Engineer: An aspartate in a loop, just ahead of a helix, marks this site on a bacterial YlxR family protein. The binder is a nanobody.

Target sequence: MAKARRTPVRTCVACRQEAGKGELIRLVRTRDGAVTLDRTGRASGRGAYVHADGACLEVARKKRSIERALRAGMPPELWSEIGA

Starting nanobody: QVQLVESGGGLVQAGGSLRLSCAASGSVSSINYMGWYRQAPGKERELVAAISPRRGKIYYADSVKGRFTISRDNAKNTVYLQMNSLKPEDTAVYYCAAYIIREYRLYWGQGTQVTVSS

Computed backbone of the complex, before any changes:
Amino acid sequence: MAKARRTPVRTCVACRQEAGKGELIRLVRTRDGAVTLDRTGRASGRGAYVHADGACLEVARKKRSIERALRAGMPPELWSEIGA
Amino acid sequence: QVQLVESGGGLVQAGGSLRLSCAASGSVSSINYMGWYRQAPGKERELVAAISPRRGKIYYADSVKGRFTISRDNAKNTVYLQMNSLKPEDTAVYYCAAYIIREYRLYWGQGTQVTVSS
């Protein structure tokens, strides 16, 4: 039975701890300056990563961690999609 | 797919206690976190407490710290919210939610009403 390969690690913008990319939600700023959820992990551009948990999501929302990392506004409806 | 069923809401006097339950079924091993949200009339839904089993992280909103306790029974795939020292300001519909990152999806329960009378 073949073992799964380790995923690359990234740093959560909220807690500043490393995690595998499969444990993190990726937000990306697109070419037109909009922030979107990167469901594939392959969208072009700089990404911001946050743990899929209530503590990290709330910290990121209150501290505007995604907005600072991407230098762009986070659409309110996007917060609703990921539970903040 | 995940289904969430809440129970335990009701009417209680200020200073009293209630325990909410949220039973999860379906693809429960895929859940990254579960939490309790509440929505009072005319207000936005707010996160009250959340638990992340893999990371061992627990979150409480400032307004409920010291009064509410979230816990999980792994064998039953059930999350509880013990609500003590209830205040009229805690009156709201309480919703259980579960997030699965592989699906990029937040699942919601139907909600359970909590009413705290003075």
């Amino acid at each position: 039975m073949a073992k799964a390969r380790r995923t690359p690690v990234r740093t959560c913008v909220a807690c500043r701890q490393e995690a595998g990319k499969g444990e993190l939600i990726r937000l990306v700023r697109t070419r037109d300056g909009a922030v979107t959820l990167d469901r594939t992990g392959r969208a072009s551009g700089r990404g911001a990563y946050v743990h899929a948990d209530g503590a990290c999501l709330e910290v990121a929302r209150k501290k505007r961690s995604i907005e600072r990392a991407l230098r762009a506004g986070m659409p309110p409806e996007l917060w609703s999609e990921i539970g903040a | 797919q995940v289904q969430l069923v809440e129970s335990g809401g009701g009417l209680v006097q200020a200073g009293g206690s209630l325990r909410l339950s949220c039973a999860a079924s379906g693809s429960v091993s895929s859940i990254n976190y579960m939490g309790w949200y509440r929505q009072a009339p005319g207000k936005e839904r707010e996160l009250v407490a959340a638990i992340s089993p893999r990371r061992g992280k627990i979150y409480y909103a400032d307004s409920v710290k010291g009064r509410f306790t979230i816990s999980r029974d792994n064998a039953k795939n059930t999350v509880y919210l013990q609500m003590n020292s209830l205040k009229p300001e805690d009156t709201a519909v309480y919703y259980c939610a579960a997030y699965i990152i592989r699906e990029y999806r937040l699942y919601w329960g139907q909600g359970t009403q909590v009413t705290v009378s003075s």

How do they meet?

Analyst: All the structures, and every gain, loss or lack of change, are computational estimates, not measurements. Numbering runs sequentially along each chain, not by an antibody scheme.

That aspartate is the target's D53. Binder R55 forms a salt bridge with it and hydrogen-bonds to target H51. Binder Y33 lies across target A52, D53, G54 and L57, while Y59 rests on target A55 and E58. From CDR3, Y99 and I101 cover target I25 and A52, and Y104 reaches target L37 and R39.

Engineer: Take R54->Y/L106->E. Binder R54, in CDR2, has no steady contact, and L106, in CDR3, grazes target S80, E81 and G83. True or false: this variant is predicted to lose binding.

Analyst: True, and heavily. No reliable pose emerges. A glutamate near target E81 could be repelled, but neither replacement can be blamed separately.

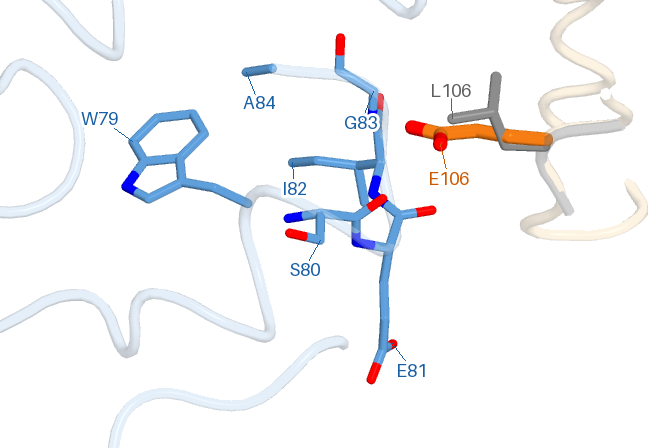
L106->E overlaid on the earlier pose near target S80, E81 and G83, with the old side chain gray, the new one orange and target residues blue. Only one of the repeated predictions is pictured each time, with dashes for its possible hydrogen bonds; the description keeps to bonds found in a majority of the models.

Engineer: Binder A50, in CDR2, just brushes target G54. Is A50->R expected to bind worse than the current lead?

Analyst: Yes, far worse, with no dependable placement. The target helix probably sits too close to leave room for arginine.

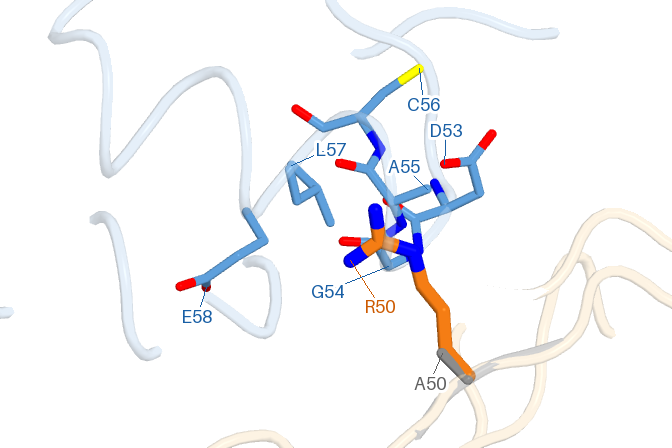
A50->R overlaid on the earlier pose near target D53, G54 and A55.

Engineer: Binder Y104 lies against target L37 and R39, with a backbone hydrogen bond to R39. Does Y104->R improve predicted recognition?

Analyst: No, recognition worsens, and the pose becomes uncertain. An aromatic ring can cover both leucine and arginine, so losing it may hurt, as may bringing two positive charges together.

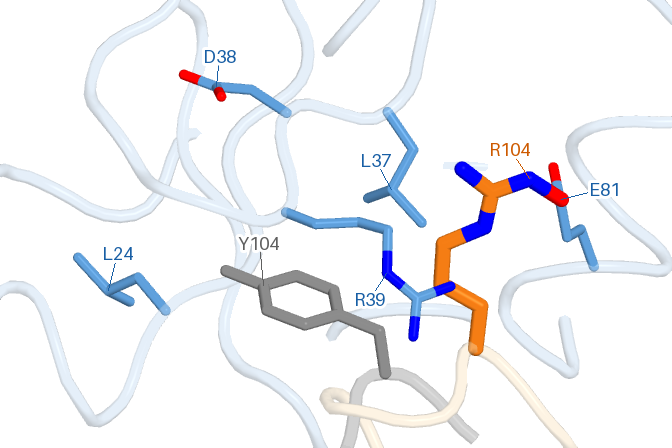
Y104->R beside target L37, D38 and R39.

Engineer: How is modelled binding affected by L106->W, where the binder's leucine skims target S80, E81 and G83?

Analyst: Very negatively. The complex has no convincing arrangement, perhaps because this edge cannot accommodate so large a ring.

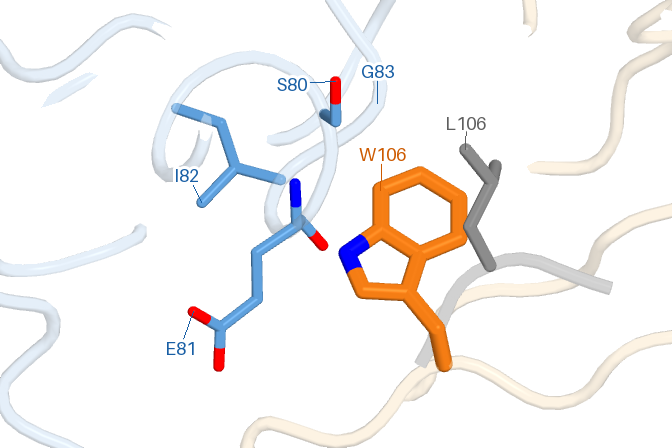
L106->W beside target S80, E81 and G83.

Engineer: In the binder's CDR2, A50 brushes target G54 and S52 rests on target D53. Computed verdict on A50->H/S52->I?

Analyst: Strongly detrimental, leaving no trustworthy pose. Both replacements add bulk at the start of the target helix, so crowding is plausible from either.

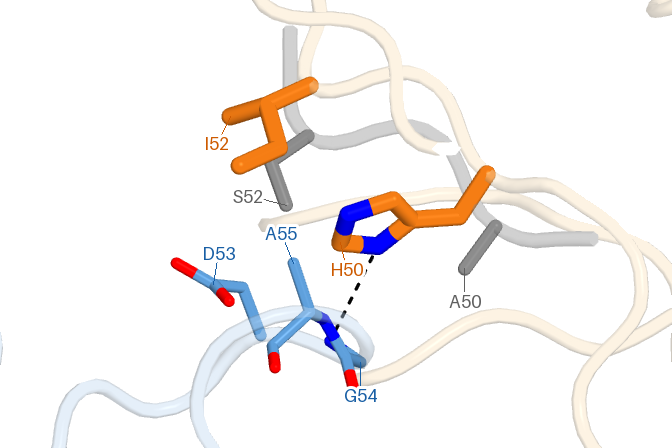
A50->H/S52->I beside target D53, G54 and A55.

Engineer: S52->Y/Y99->F changes that serine on target D53, along with the CDR3 tyrosine covering target I25, A52 and I82. True or false: it costs predicted binding.

Analyst: True, a great deal is lost, and the binder finds no settled position. One replacement adds a ring and the other removes a hydroxyl; their effects cannot be separated.

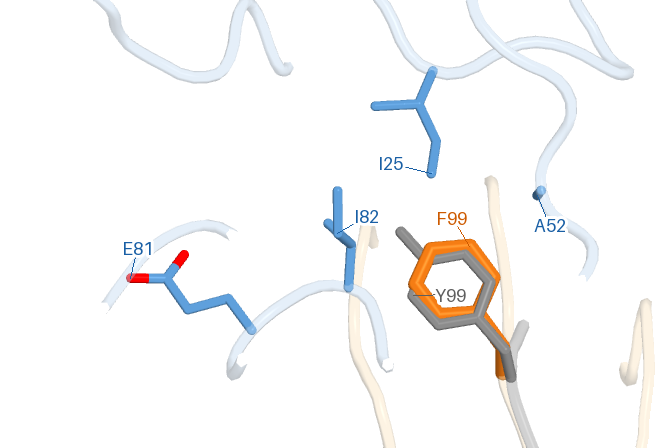
Y99->F beside target I25, A52 and I82.

Engineer: Binder M34, in CDR1, makes no steady target contact. Is M34->T predicted to bind worse than the current lead?

Analyst: No, it's far better, and becomes the current lead. T34 makes no steady contact either, so contacts don't explain the gain. This position usually faces into the nanobody core, and threonine might adjust how neighbouring Y33 is presented.

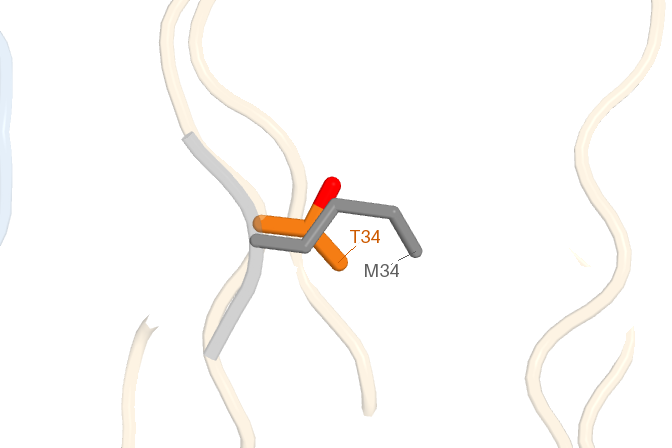
M34->T, with no target residue near enough to be drawn.

Engineer: With T34 carried forward, binder L106 still grazes target S80, E81 and G83. Does L106->T improve computed recognition?

Analyst: No, it worsens sharply, and no pose is reliable. Leucine's slight contact doesn't explain that; the position may influence the shape of CDR3.

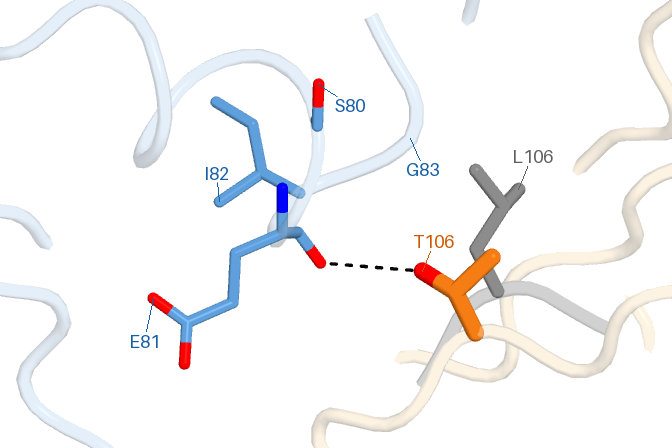
L106->T beside target S80, E81 and G83.

Engineer: Binder K57, in CDR2, lightly touches target D53. How does K57->A affect predicted binding?

Analyst: Negatively. Alanine keeps a faint touch on D53, but removes a positive charge near that carboxylate. Lysine may supply attraction even without a steady salt bridge.

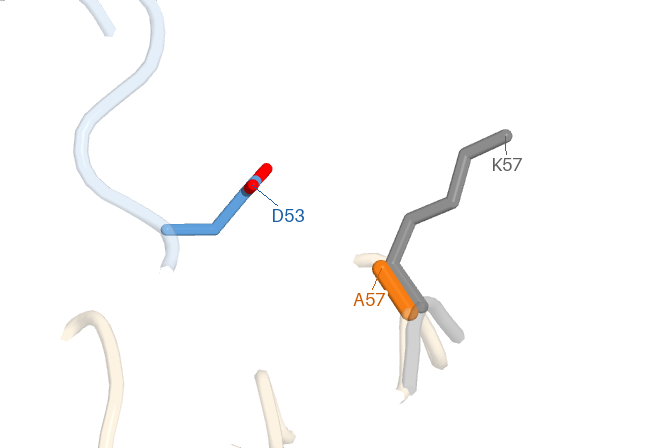
K57->A beside target D53.

Engineer: In the current lead, binder S52 only skims target A52, D53 and G54. Modelled verdict on S52->G?

Analyst: Very detrimental, with no credible placement. Glycine adds no bulk, so crowding cannot be the whole story here. Serine may help hold CDR2 in shape.

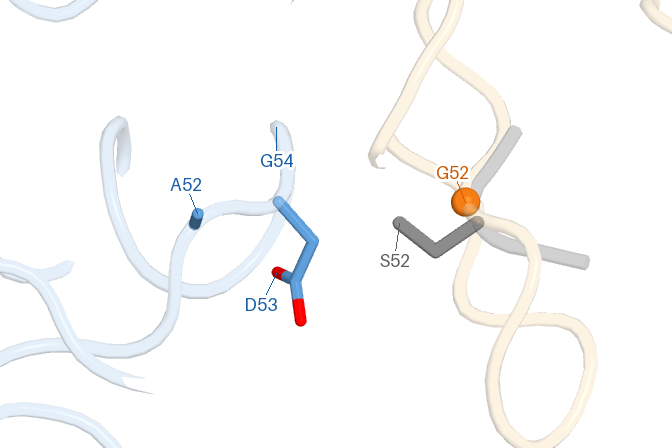
S52->G beside target A52, D53 and G54.

Engineer: Binder N32, in CDR1, sits against target A52. True or false: N32->I is expected to cost binding.

Analyst: True, the loss is large and the pose unresolved. Isoleucine might seem a natural partner for alanine, but asparagine's shape or polar amide may suit this loop better.

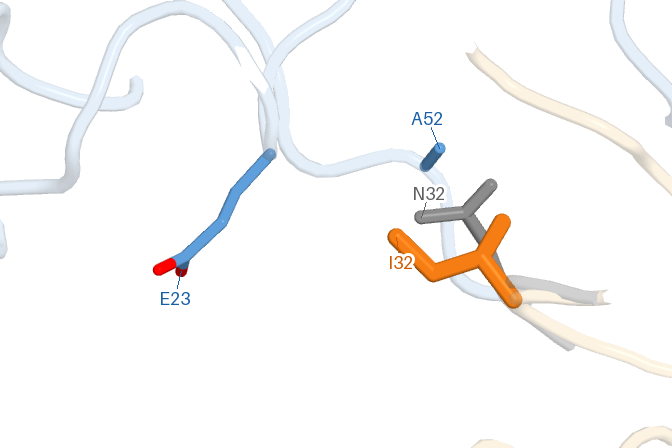
N32->I beside target E23 and A52.

Engineer: Binder Y104 lies on target L37 and R39 in the current lead. Is Y104->I worse in predicted binding?

Analyst: Yes, worse. Isoleucine keeps both contacts and adds a backbone hydrogen bond to target R39, and binder L106 settles against target E81. However, binder R55 loses its hydrogen bond to target H51. The broad ring may seat the whole binder better than a branched side chain does.

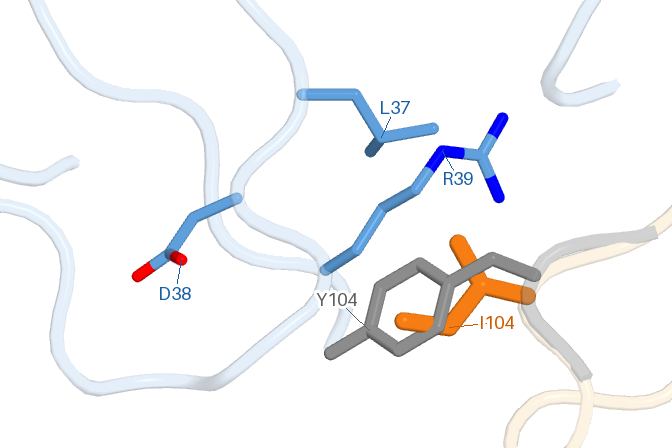
Y104->I beside target L37, D38 and R39.

Engineer: Does S52->P, replacing the binder serine next to target A52, D53 and G54, improve modelled recognition?

Analyst: No, recognition falls steeply, without a dependable pose. Proline restricts the backbone and lacks both the amide hydrogen and the hydroxyl, which could disturb CDR2.

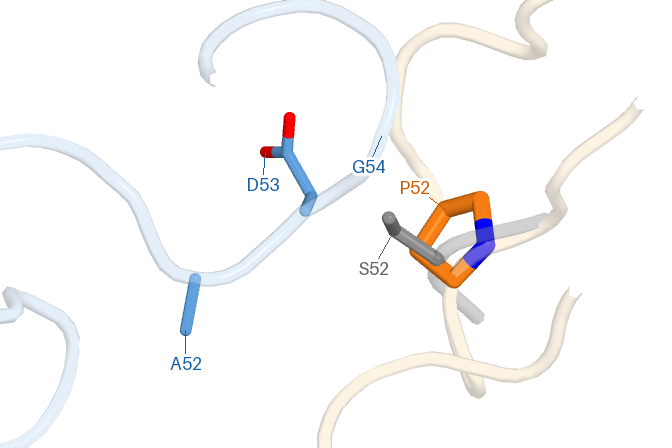
S52->P beside target A52, D53 and G54.

Engineer: How is computed binding affected by S52->L, at that same light contact with target A52, D53 and G54?

Analyst: Very negatively, and the placement is again uncertain. Smaller, stiffer and larger residues all fare badly, suggesting that serine's combination of small size and polarity matters.

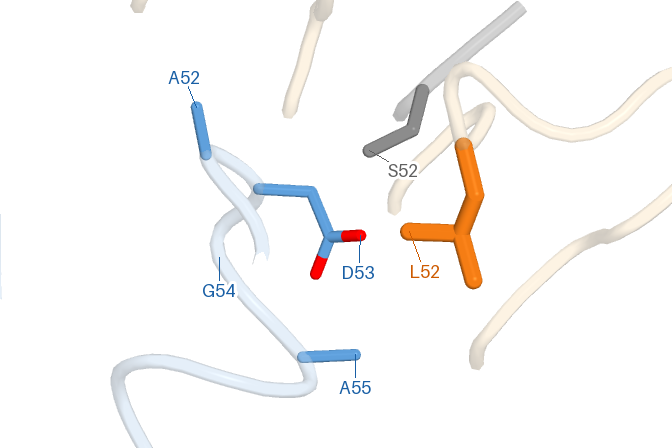
S52->L beside target A52, D53, G54 and A55.

Engineer: Binder R105, in CDR3, has no steady contact, and L106 brushes target S80, E81 and G83. Predicted verdict on R105->K/L106->I?

Analyst: Strongly detrimental, with no convincing complex. Both replacements are conservative, and the old contacts offer no explanation. Isoleucine branches next to the backbone, which might reshape the loop, but lysine could contribute too.

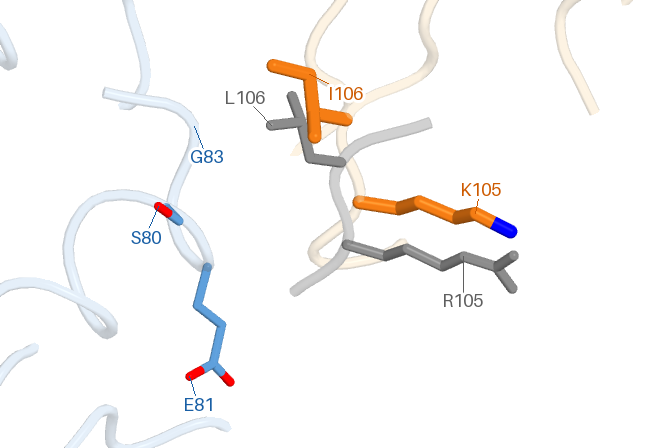
R105->K/L106->I beside target S80, E81 and G83.

Engineer: True or false: A50->V, where the binder's alanine just meets target G54, costs predicted binding.

Analyst: True, by a wide margin, and no pose holds up. Even valine appears too large, consistent with the arginine and histidine variants.

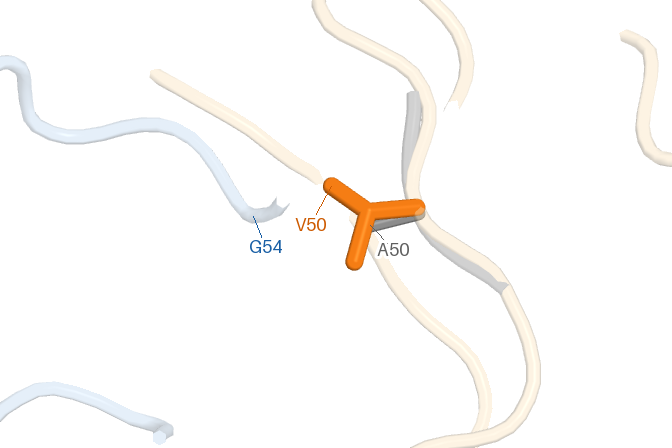
A50->V overlaid on the earlier pose near target G54.

Engineer: Binder N32 rests on target A52, and Y104 on target L37 and R39. Is N32->R/Y104->N expected to bind worse than the current lead?

Analyst: Yes, far worse, with no reliable arrangement. Other single replacements at each position also lose ground, so either could be responsible.

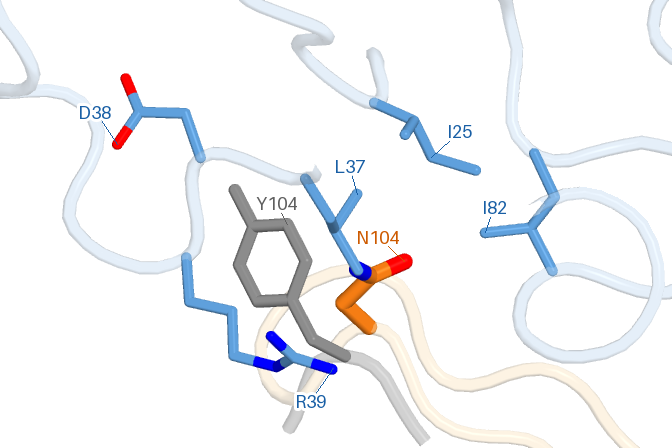
Y104->N overlaid on the earlier pose near target L37, D38 and R39.

Engineer: Binder I101 covers target G22, E23, L24, I25 and A52, while L106 grazes target S80, E81 and G83. Does I101->L/L106->T improve predicted recognition?

Analyst: Yes, greatly, and this variant becomes the current lead. L101 touches just I25 and A52 on the target. T106 hydrogen-bonds to the backbone of target G83 through both its own backbone and its side chain.

Elsewhere, binder Y99 gains a hydrogen bond to the target I82 backbone, while Y33 loses one. Binder Y33 now meets target G54, and K57 meets target A55. Framework Y37 gives up its packing and hydrogen bond at target G83.

Since L106->T alone fares much worse, leucine may let CDR3 settle where threonine can reach G83. There is no variant with I101->L alone, so its separate worth is unknown.

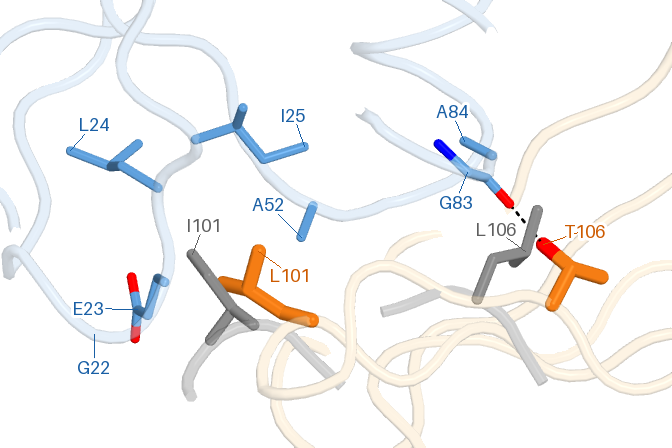
I101->L/L106->T beside target I25, A52 and G83.

Engineer: Which design is best overall?

Analyst: The one carrying M34->T/I101->L/L106->T. It is predicted to bind far better than the start, and its interface is modelled with confidence.

Final nanobody: QVQLVESGGGLVQAGGSLRLSCAASGSVSSINYTGWYRQAPGKERELVAAISPRRGKIYYADSVKGRFTISRDNAKNTVYLQMNSLKPEDTAVYYCAAYILREYRTYWGQGTQVTVSS

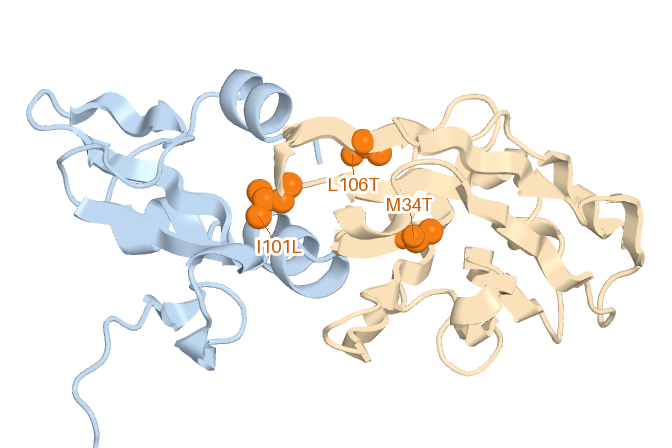
The final complex, with the target pale blue, the binder pale orange and side chains that differ from the start as orange spheres.

Engineer: What does this target want from a binder?

Analyst: The predictions favor positive charge near target D53, supplied by binder R55 and K57. Along the adjoining helix they retain the rings of binder Y33 and Y59, with a small alanine at binder position 50 and serine at 52. Target I25 and A52 take nonpolar cover from binder Y99 and L101, with N32 alongside. Target L37 and R39 appear to prefer the aromatic ring of binder Y104.

Near the target's C terminus, the predictions favor backbone partners: binder Y99 for I82 and T106 for G83, though threonine helps only in the variant that also has L101. Away from the contacts, they favor threonine at binder position 34.

On the binder, they argue against enlarging A50, replacing S52 or N32, removing K57's charge, giving up Y104's ring, or changing L106 on its own.